# Mutations in a nanobody designed against the sensor protein SpaK

Target, the subtilin biosynthesis sensor protein SpaK from unclassified Lachnospiraceae (possibly a single domain): MFKSIDETDKFSYEDCVLTGIEKAEDGLIMDVEALIVRDNNSQNTNFTESYAGPTAIKFVDGKITDIVKAGFKYYDADGRLIKEVPDEPVVKPQWESLIKTFDGNYLPALDKGDGRYTVEIEMSEDDGTQGNSYLLTIEASGVVITWDRYLNRVGR

Starting nanobody (VHH): QVQLQESGGGSVQPGGSLTLSCAASGYTSGIRRMGWFRQAPGKENEGVAAILRRTGATTYADSVKGRFTISRDNAKDTVYLRMNSLKPEDTAIYYCASRFTYLRLDSINFYWGQGTQVTVSS

Backbone model:
């Protein structure tokens, strides 16, 4: 078992697929596939970026504190802003049903702030082309990422 | 910072085929998704097809499934839309678009090309 502690910036999430979200007694766990372990990660001795097998991202003492449906900005060929759709908060009564729809969709980004984290969930089949995203704000004391095996080196 | 250049539009008979191309330049390494939107006269924009830059996963509007195919060549930062079995209702201006992740830019930014006309008529 490989265990990476507080190294969220030493992974690449761009291929990452969410396979589950679950509340544990001591945190929030996001199960993912196709997480890339960067070559500067403390647990990577492969000398290159490598795909992890099934991976658990544990937010220690983690709690979801906000969910936002992401808005859009559209720029024309001259770089001019031509349309803007604002971010829309998701009211808490809707969180449980919404989160159930996330399995099998993408987790293309995870950012660390001060005592909190932001996760982007990108819906793969929404609207055919736009790909709606939701932003989850998670307060946590740390992040522990664990996997049992490497799959393949990232195609280079 | 991303520029998109479409090509391949034109006029065809119903049942005909066209392939559109879109070449991206500028900050292309940050692109999450590329795809095509279209706008027919008097209609709202409609998403047509999209492809994830890295994995190649695709999505299609229901109105084009089975007729259109999106593909990519990442070495050239180019996407293609192969349009078969064209119908008069496919007549529109087709726009290439690219998308970044929200967290990279603090919004979902779509950068559009200038558009290319596709006309399907007898």

In the starting model, binder CDR3 paired backbone to backbone with the target strand spanning Phe72 to Tyr75. Binder arginines faced the target's acidic Glu14, Asp15 and Glu122, and binder Phe37 and Ala50 lay against target Thr129 in a neighbouring loop.

All structures and effects on binding were computed, and none was measured. Each round was compared with the parent sequence, the best design up to that point. Numbering is sequential along each chain and follows no antibody scheme.

## Round 1: Thr55→Arg

Relative to the parent sequence, the Thr55→Arg variant's predicted hold on the target was neither firmer nor looser. In CDR2, threonine had rested against target Asp15. Arginine kept that contact and hydrogen-bonded to the Asp15 backbone, but binder Arg54 lost its salt bridge to the same residue, so gain and loss may have cancelled. The parent was retained.

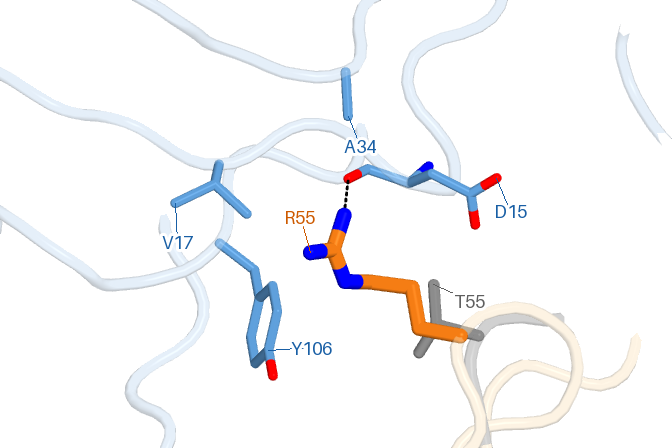
Thr55→Arg near target Asp15 and Tyr106, with the old side chain gray, the new one orange and target residues blue. Each close-up shows one of several predicted models, with close polar atoms joined by dashes; the text goes by what most predictions agree on, which may be fewer bonds.

## Round 2: Arg33→Tyr/Arg54→Glu/Arg99→Tyr

Arg33→Tyr/Arg54→Glu/Arg99→Tyr made the nanobody a far worse predicted binder, with no reliable placement on the target. Binder Arg33 (CDR1) and Arg99 (CDR3) had formed salt bridges with target Glu122, and Arg54 (CDR2) with target Glu14 and Asp15. Stripping positive charge from this acidic surface was a plausible cause, although no single mutation could be blamed. The variant was discarded.

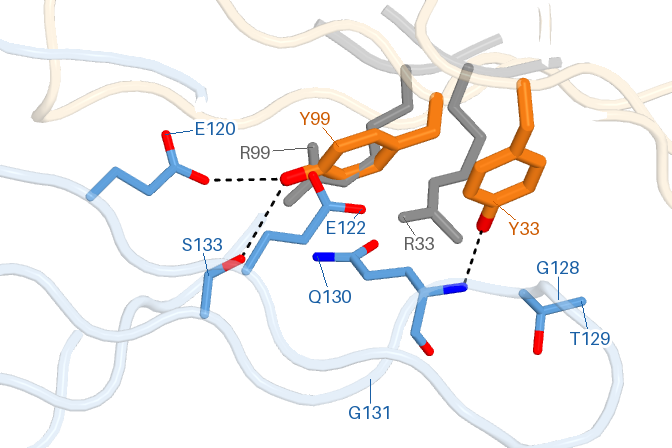
Arg99→Tyr and Arg33→Tyr with target Glu120, Glu122, Gln130 and Ser133.

## Round 3: Ala97→Tyr

Ala97→Tyr appeared to raise the predicted affinity. At the base of CDR3, alanine had made no consistent target contact, and tyrosine only grazed target Gly128. Binder Trp112 gained packing against target Ile82, while binder Ala50 and Thr101 lost theirs against target Thr129 and Pro108, respectively. These contacts did not clearly explain the improvement. The variant became the parent sequence.

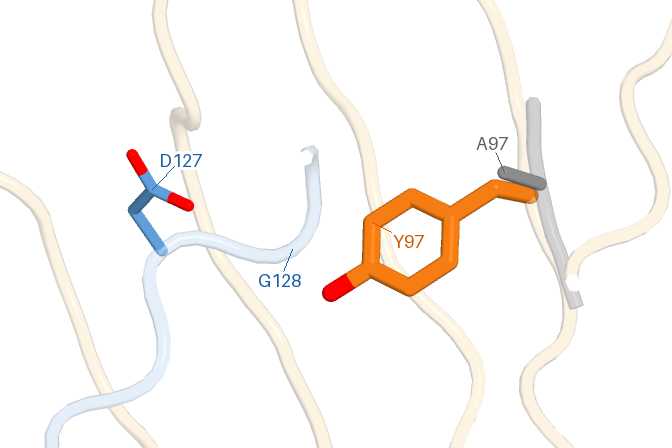
Ala97→Tyr beside target Asp127 and Gly128.

## Round 4: Arg104→Phe

With Arg104→Phe in place, the variant matched the parent sequence in predicted binding. The CDR3 arginine had only brushed target Asp111, and phenylalanine found no lasting partner. Exchanging a charge for an aromatic ring probably mattered little because the side chain was hardly engaged. Arg104 stayed.

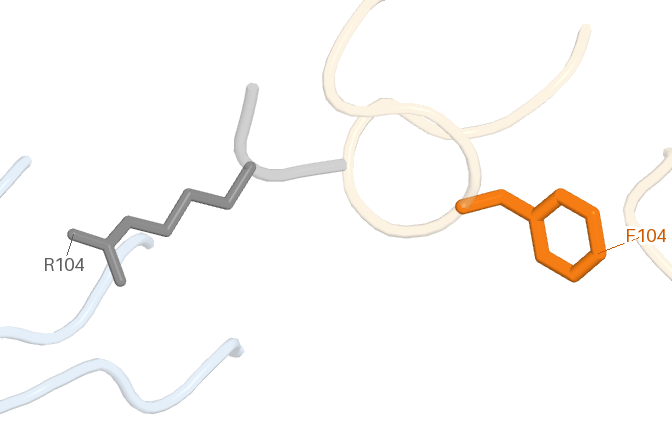
Arg104→Phe, with the old binder laid onto the new pose and no target residue close enough to be drawn.

## Round 5: Leu52→Val

The Leu52→Val variant was predicted to hold the target about as firmly as the parent sequence did. Leucine in CDR2 had packed against target Tyr106, a contact the shorter valine did not maintain. Binder Leu103 meanwhile gained contact with target Asp111, so the loss was apparently minor or offset. Leu52 was kept.

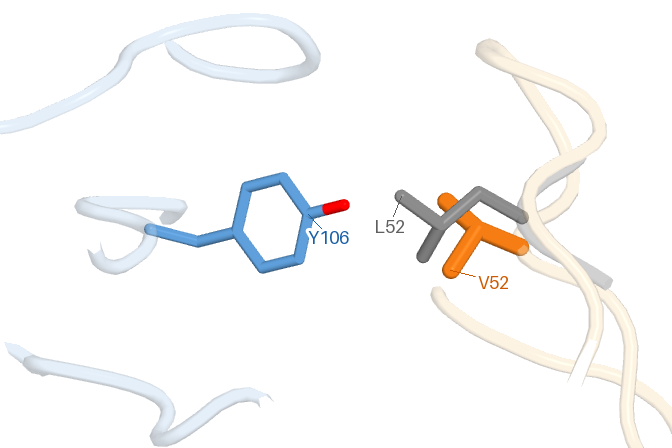
Leu52→Val next to target Tyr106.

## Round 6: Tyr97→His/Asn109→Ser/Tyr111→Asn

Tyr97→His/Asn109→Ser/Tyr111→Asn made modelled binding far worse and left the docking arrangement uncertain. Binder Asn109 and Tyr111 had both leaned on target Tyr75, while Tyr97 lay at the edge of target Gly128. Smaller side chains may have left the Tyr75 ring poorly covered, but the three CDR3 mutations could not be separated. None was adopted.

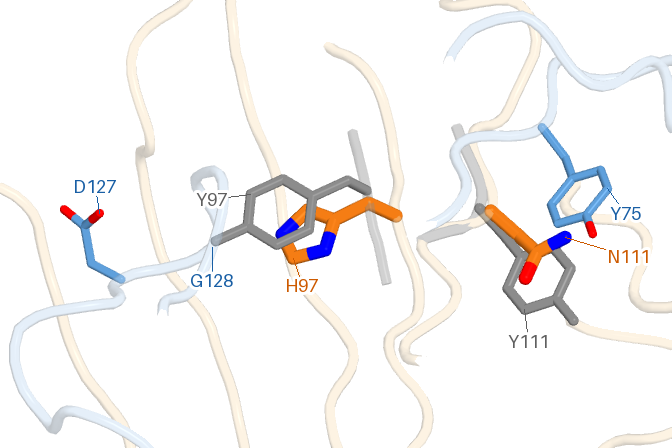
Tyr97→His and Tyr111→Asn with target Tyr75, Asp127 and Gly128.

## Round 7: Phe110→Ile

Phe110→Ile left the computed affinity higher. Like phenylalanine, isoleucine packed against target Phe72, Tyr74 and Gln130 and made backbone hydrogen bonds with target Lys73 and Tyr75. The differences lay elsewhere: binder Arg33 gained a hydrogen bond to the target Thr129 backbone and contact with target Gln130, and binder Ala50 returned to Thr129.

Isoleucine is β-branched and suits an extended strand, and its smaller bulk may have let the target loop settle closer. The mutation was carried forward.

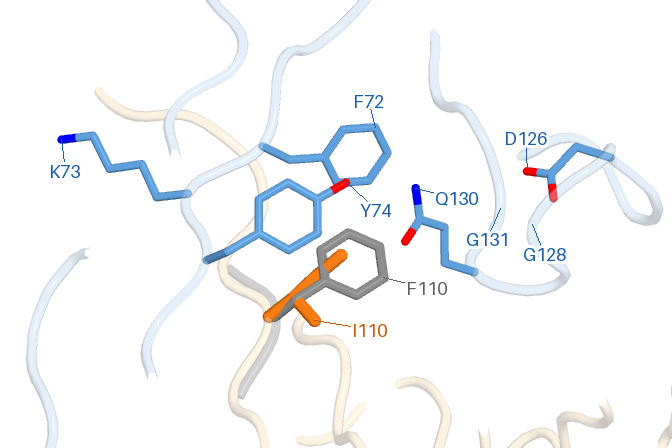
Phe110→Ile among target Phe72, Lys73, Tyr74 and Gln130.

## Round 8: Ser107→Gly

On introducing Ser107→Gly, predicted binding remained level with that of the parent sequence. The CDR3 serine had touched target Phe72 and Lys73, whereas glycine made no persistent contact. Hydrogen bonds from binder Tyr97 to target Thr129 and Gln130, and from binder Ile108 to target Gly71, also disappeared. The contacts did not explain why these losses were tolerated. The parent was unchanged.

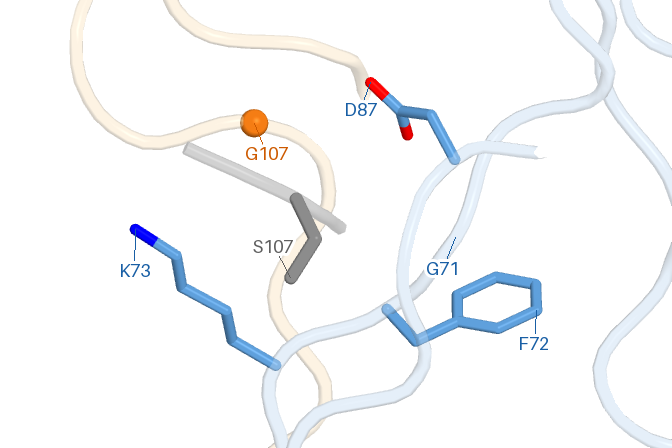
Ser107→Gly near target Gly71, Phe72, Lys73 and Asp87.

## Round 9: Ile108→Lys

The Ile108→Lys variant had a looser predicted hold than the parent sequence. This CDR3 isoleucine had packed on target Ala70 and Phe72 and paired with the backbone of target Gly71 and Lys73. Lysine kept the Lys73 pairing and formed a salt bridge with target Asp87, but gave up the rest. The ion pair apparently could not replace the nonpolar packing, and Ile108 was retained.

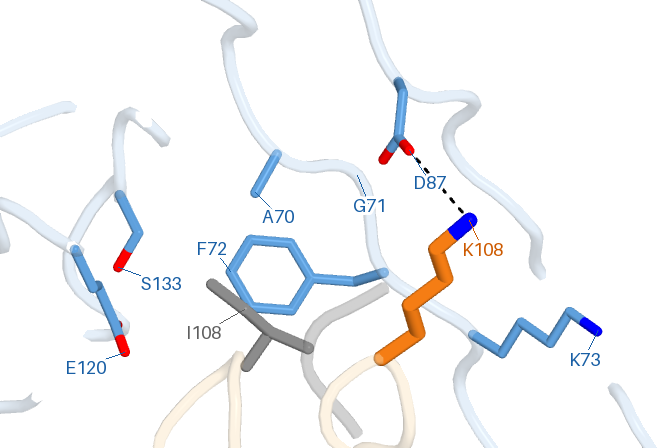
Ile108→Lys with target Ala70, Phe72, Lys73 and Asp87.

## Round 10: Asp106→Ser

Asp106→Ser made no appreciable difference to predicted binding. The CDR3 aspartate had formed a salt bridge with target Lys73, while serine had no regular contact. Binder Tyr97 also lost its hydrogen bond to the target Gln130 backbone. Salt bridges exposed to water often contribute little, which may have been the case here. The parent was kept.

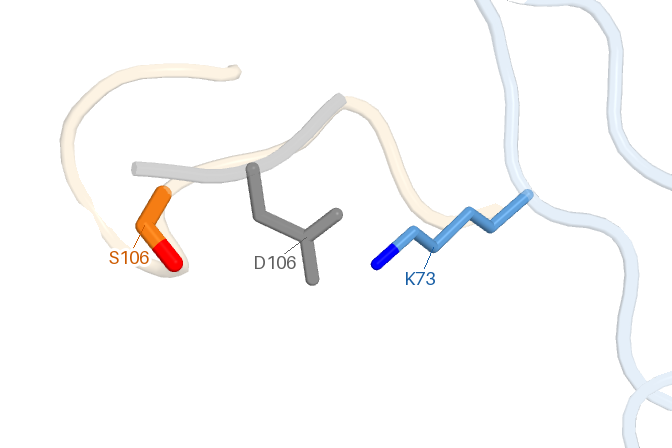
Asp106→Ser beside target Lys73.

## Round 11: Arg99→Tyr/Asn109→Glu/Ile110→Asp

Arg99→Tyr/Asn109→Glu/Ile110→Asp left the predicted affinity far lower, and no dependable complex was obtained. Binder Arg99 had paired with target Glu120 and Glu122, Asn109 had contacted target Tyr75, and Ile110 had sat against target Phe72 and Tyr74. Losing a positive charge and placing a carboxylate among aromatic rings were both plausible liabilities, but their shares were unresolved. The variant was dropped.

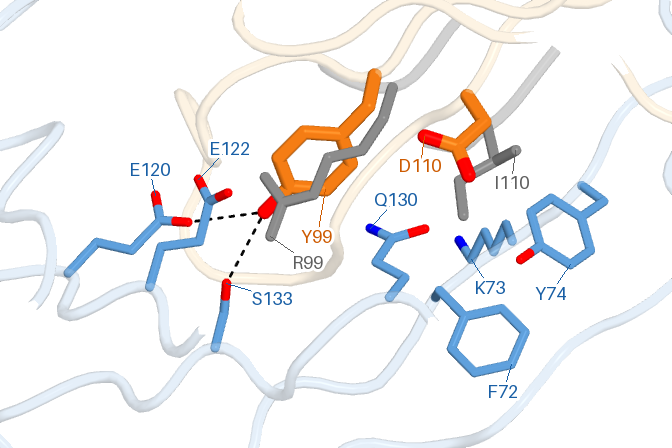
Arg99→Tyr and Ile110→Asp with target Phe72, Tyr74, Glu120 and Glu122.

## Round 12: Arg99→Glu

Once Arg99→Glu was introduced, the parent sequence was by far the better predicted binder. Besides its salt bridges to target Glu120 and Glu122, arginine had hydrogen-bonded to target Ser133 and the backbone of target Gln130 and Gly131. Glutamate merely skimmed target Phe72. The nanobody shifted, and binder Arg32 took up Glu120 and Ser133 while losing target Glu14.

This single mutation suggested that the site needs a positively charged hydrogen-bond donor, consistent with both variants containing Arg99→Tyr. Arg99 was retained.

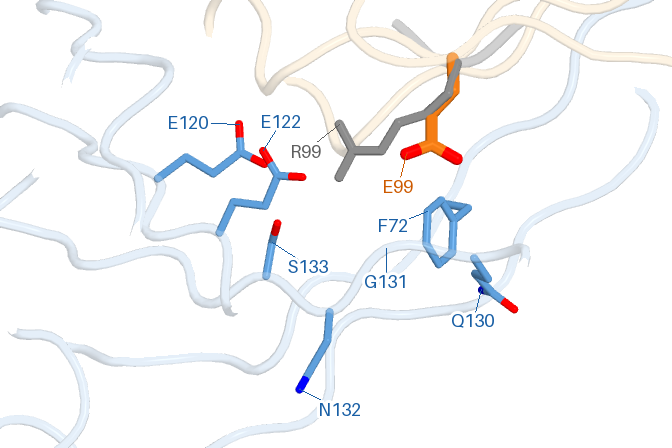
Arg99→Glu facing target Phe72, Glu120, Glu122 and Ser133.

## Round 13: Ser107→Pro

Against the parent sequence, the Ser107→Pro variant's modelled hold was weaker. Proline kept serine's contacts with target Phe72 and Lys73 and added target Gly71. However, binder Ile108 lost its packing on target Ala70, and binder Arg33 and Tyr97 lost hydrogen bonds to target Met123 and Thr129, respectively. Since glycine had been tolerated, proline's rigid backbone may have strained the approach to the target strand. It was not adopted.

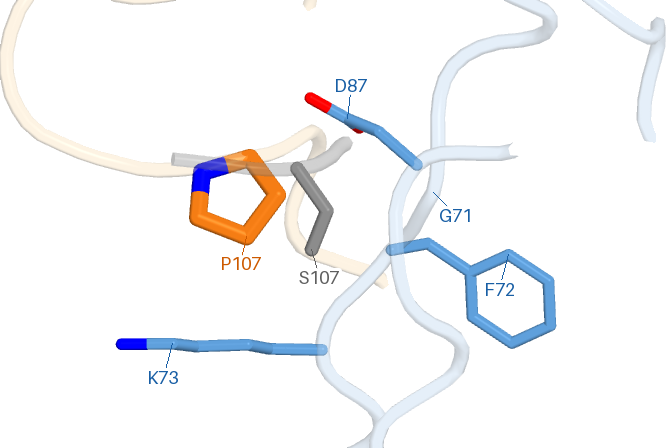
Ser107→Pro alongside target Gly71, Phe72 and Lys73.

## Round 14: Asn109→Gln

With Asn109→Gln, the nanobody was expected to bind no differently. Both amide side chains lay against target Tyr75, so the extra methylene group seemed to be accommodated without adding anything. The parent sequence kept Asn109.

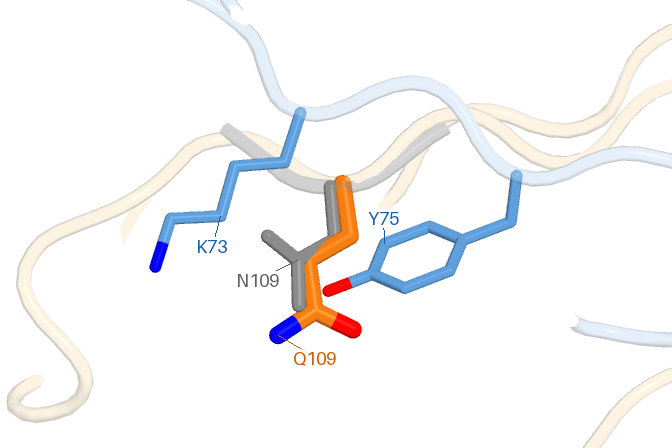
Asn109→Gln near target Lys73 and Tyr75.

## Round 15: Arg54→Thr/Asp106→Ser/Ser107→Gly

Arg54→Thr/Asp106→Ser/Ser107→Gly left the predicted affinity higher. Binder Arg54 had formed salt bridges with target Glu14 and Asp15 but also sat near the like charge of target Arg156. Threonine simply packed on Glu14. Binder Ser106 exchanged the salt bridge to target Lys73 for a hydrogen bond from its own backbone, and Gly107 lost serine's contacts. Binder Tyr97 gained packing on target Thr129, and Tyr102 on target Asp111 and Thr118, although binder Arg33 lost hydrogen bonds.

Asp106→Ser and Ser107→Gly had each been neutral alone. Relief of repulsion at position 54 was therefore one possible explanation, but Arg54→Thr was not tested alone and the mutations may have acted jointly. All three entered the parent sequence.

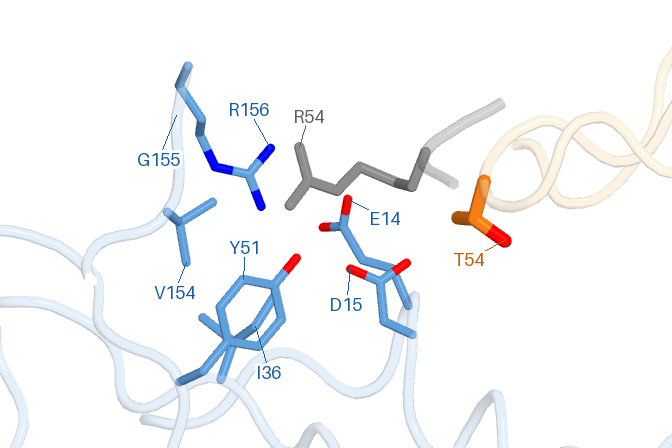
Arg54→Thr with target Glu14, Asp15, Gly155 and Arg156.

## Round 16: Asn109→Leu

With Asn109→Leu, the parent sequence remained the better binder in the prediction. Asparagine had rested on target Tyr75, whereas leucine contacted target Lys73. Binder Tyr102 and Arg104 also lost contact with target Asp111, despite new hydrogen bonds elsewhere. Given that glutamine had been tolerated, this position may prefer an amide to a purely nonpolar side chain. Asn109 was kept.

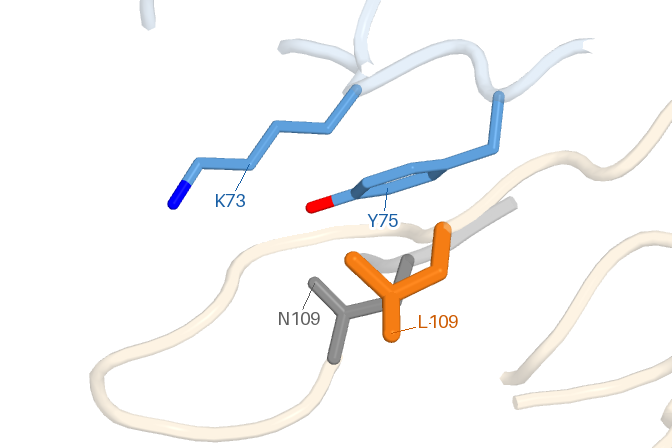
Asn109→Leu beside target Lys73 and Tyr75.

## Round 17: Thr55→Ser/Thr101→Ser/Asn109→Leu

The Thr55→Ser/Thr101→Ser/Asn109→Leu variant's computed hold was looser than that of the parent sequence. Binder Ser55 traded threonine's packing on target Tyr106 for a backbone hydrogen bond to target Asp15, and Ser101 lost the contact with target Pro108. Leu109 reached both target Lys73 and Tyr75, yet binder Ala50 and Tyr97 no longer packed on target Thr129. Because Asn109→Leu had been unfavorable alone, the serines' contribution was unclear. The parent was retained.

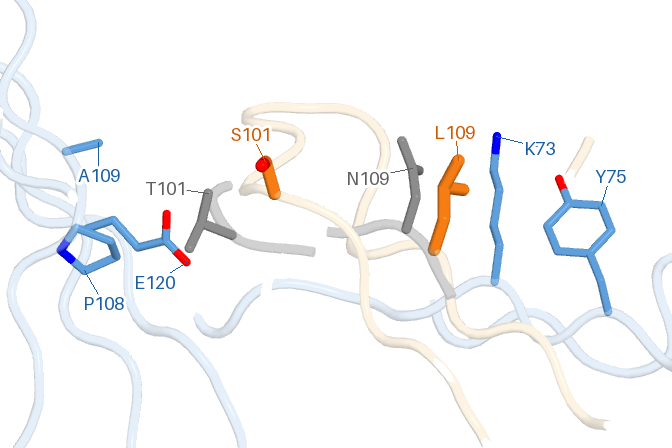
Asn109→Leu and Thr101→Ser with target Lys73, Tyr75 and Pro108.

## Round 18: Thr55→Ser/Thr101→Ser/Leu105→Asp

Thr55→Ser/Thr101→Ser/Leu105→Asp made predicted binding worse. Binder Ser55 again left target Tyr106 for Asp15, and Ser101 lost target Pro108, only grazing target Glu120. Neither leucine nor aspartate at binder position 105 made a stable contact. Binder Arg99 lost its salt bridge to Glu120. Removing the threonine methyl groups may have weakened packing, or the added negative charge may have been unwelcome near an acidic surface, but neither effect was isolated. The variant was discarded.

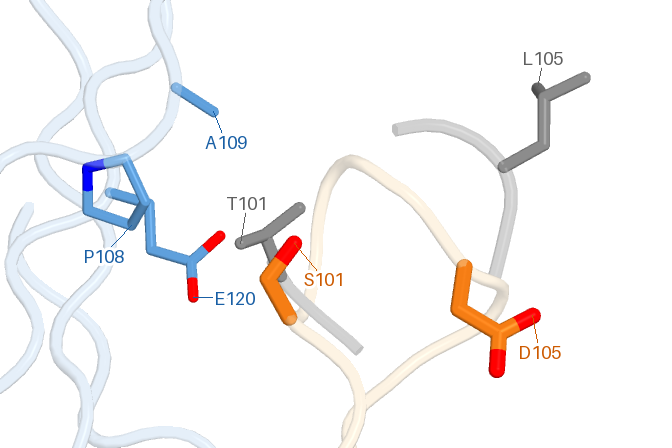
Thr101→Ser and Leu105→Asp with target Pro108, Ala109 and Glu120.

## Final design

The best design came from round 15 and carried Arg54→Thr/Ala97→Tyr/Asp106→Ser/Ser107→Gly/Phe110→Ile. It was predicted to bind far better than the starting nanobody, with a confidently modelled interface.

Final sequence: QVQLQESGGGSVQPGGSLTLSCAASGYTSGIRRMGWFRQAPGKENEGVAAILRTTGATTYADSVKGRFTISRDNAKDTVYLRMNSLKPEDTAIYYCYSRFTYLRLSGINIYWGQGTQVTVSS

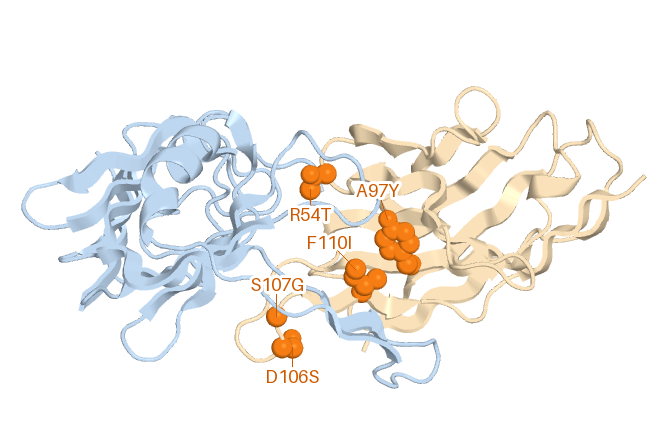
The whole final complex, with the target pale blue, the binder pale orange and side chains that differ from the start as orange spheres.

## What the predictions favor against SpaK

The predictions favored positive charge facing target Glu120 and Glu122. Binder Arg99 was the clearest requirement, with Arg32 and Arg33 also engaging Glu122. Arginine was not needed at binder position 54, near target Arg156, where threonine served in the best combination.

They also favored backbone pairing of binder residues 108 to 112 along the target segment from Lys73 to Ala77. Branched nonpolar side chains suited binder position 108, against target Ala70 and Phe72, and position 110, against target Phe72 and Tyr74. An amide suited position 109, which shared target Tyr75 with binder Tyr111. Tyrosine was preferred to alanine at binder position 97, beside target Thr129. Binder Tyr102 and Trp112 made extensive contacts but were never varied.

Binder positions 52, 104 and 106 tolerated the substitutions tried. The predictions argued against an acidic residue at 99, proline at 107, lysine at 108 and leucine at 109, and less certainly against shortening both Thr55 and Thr101 to serine.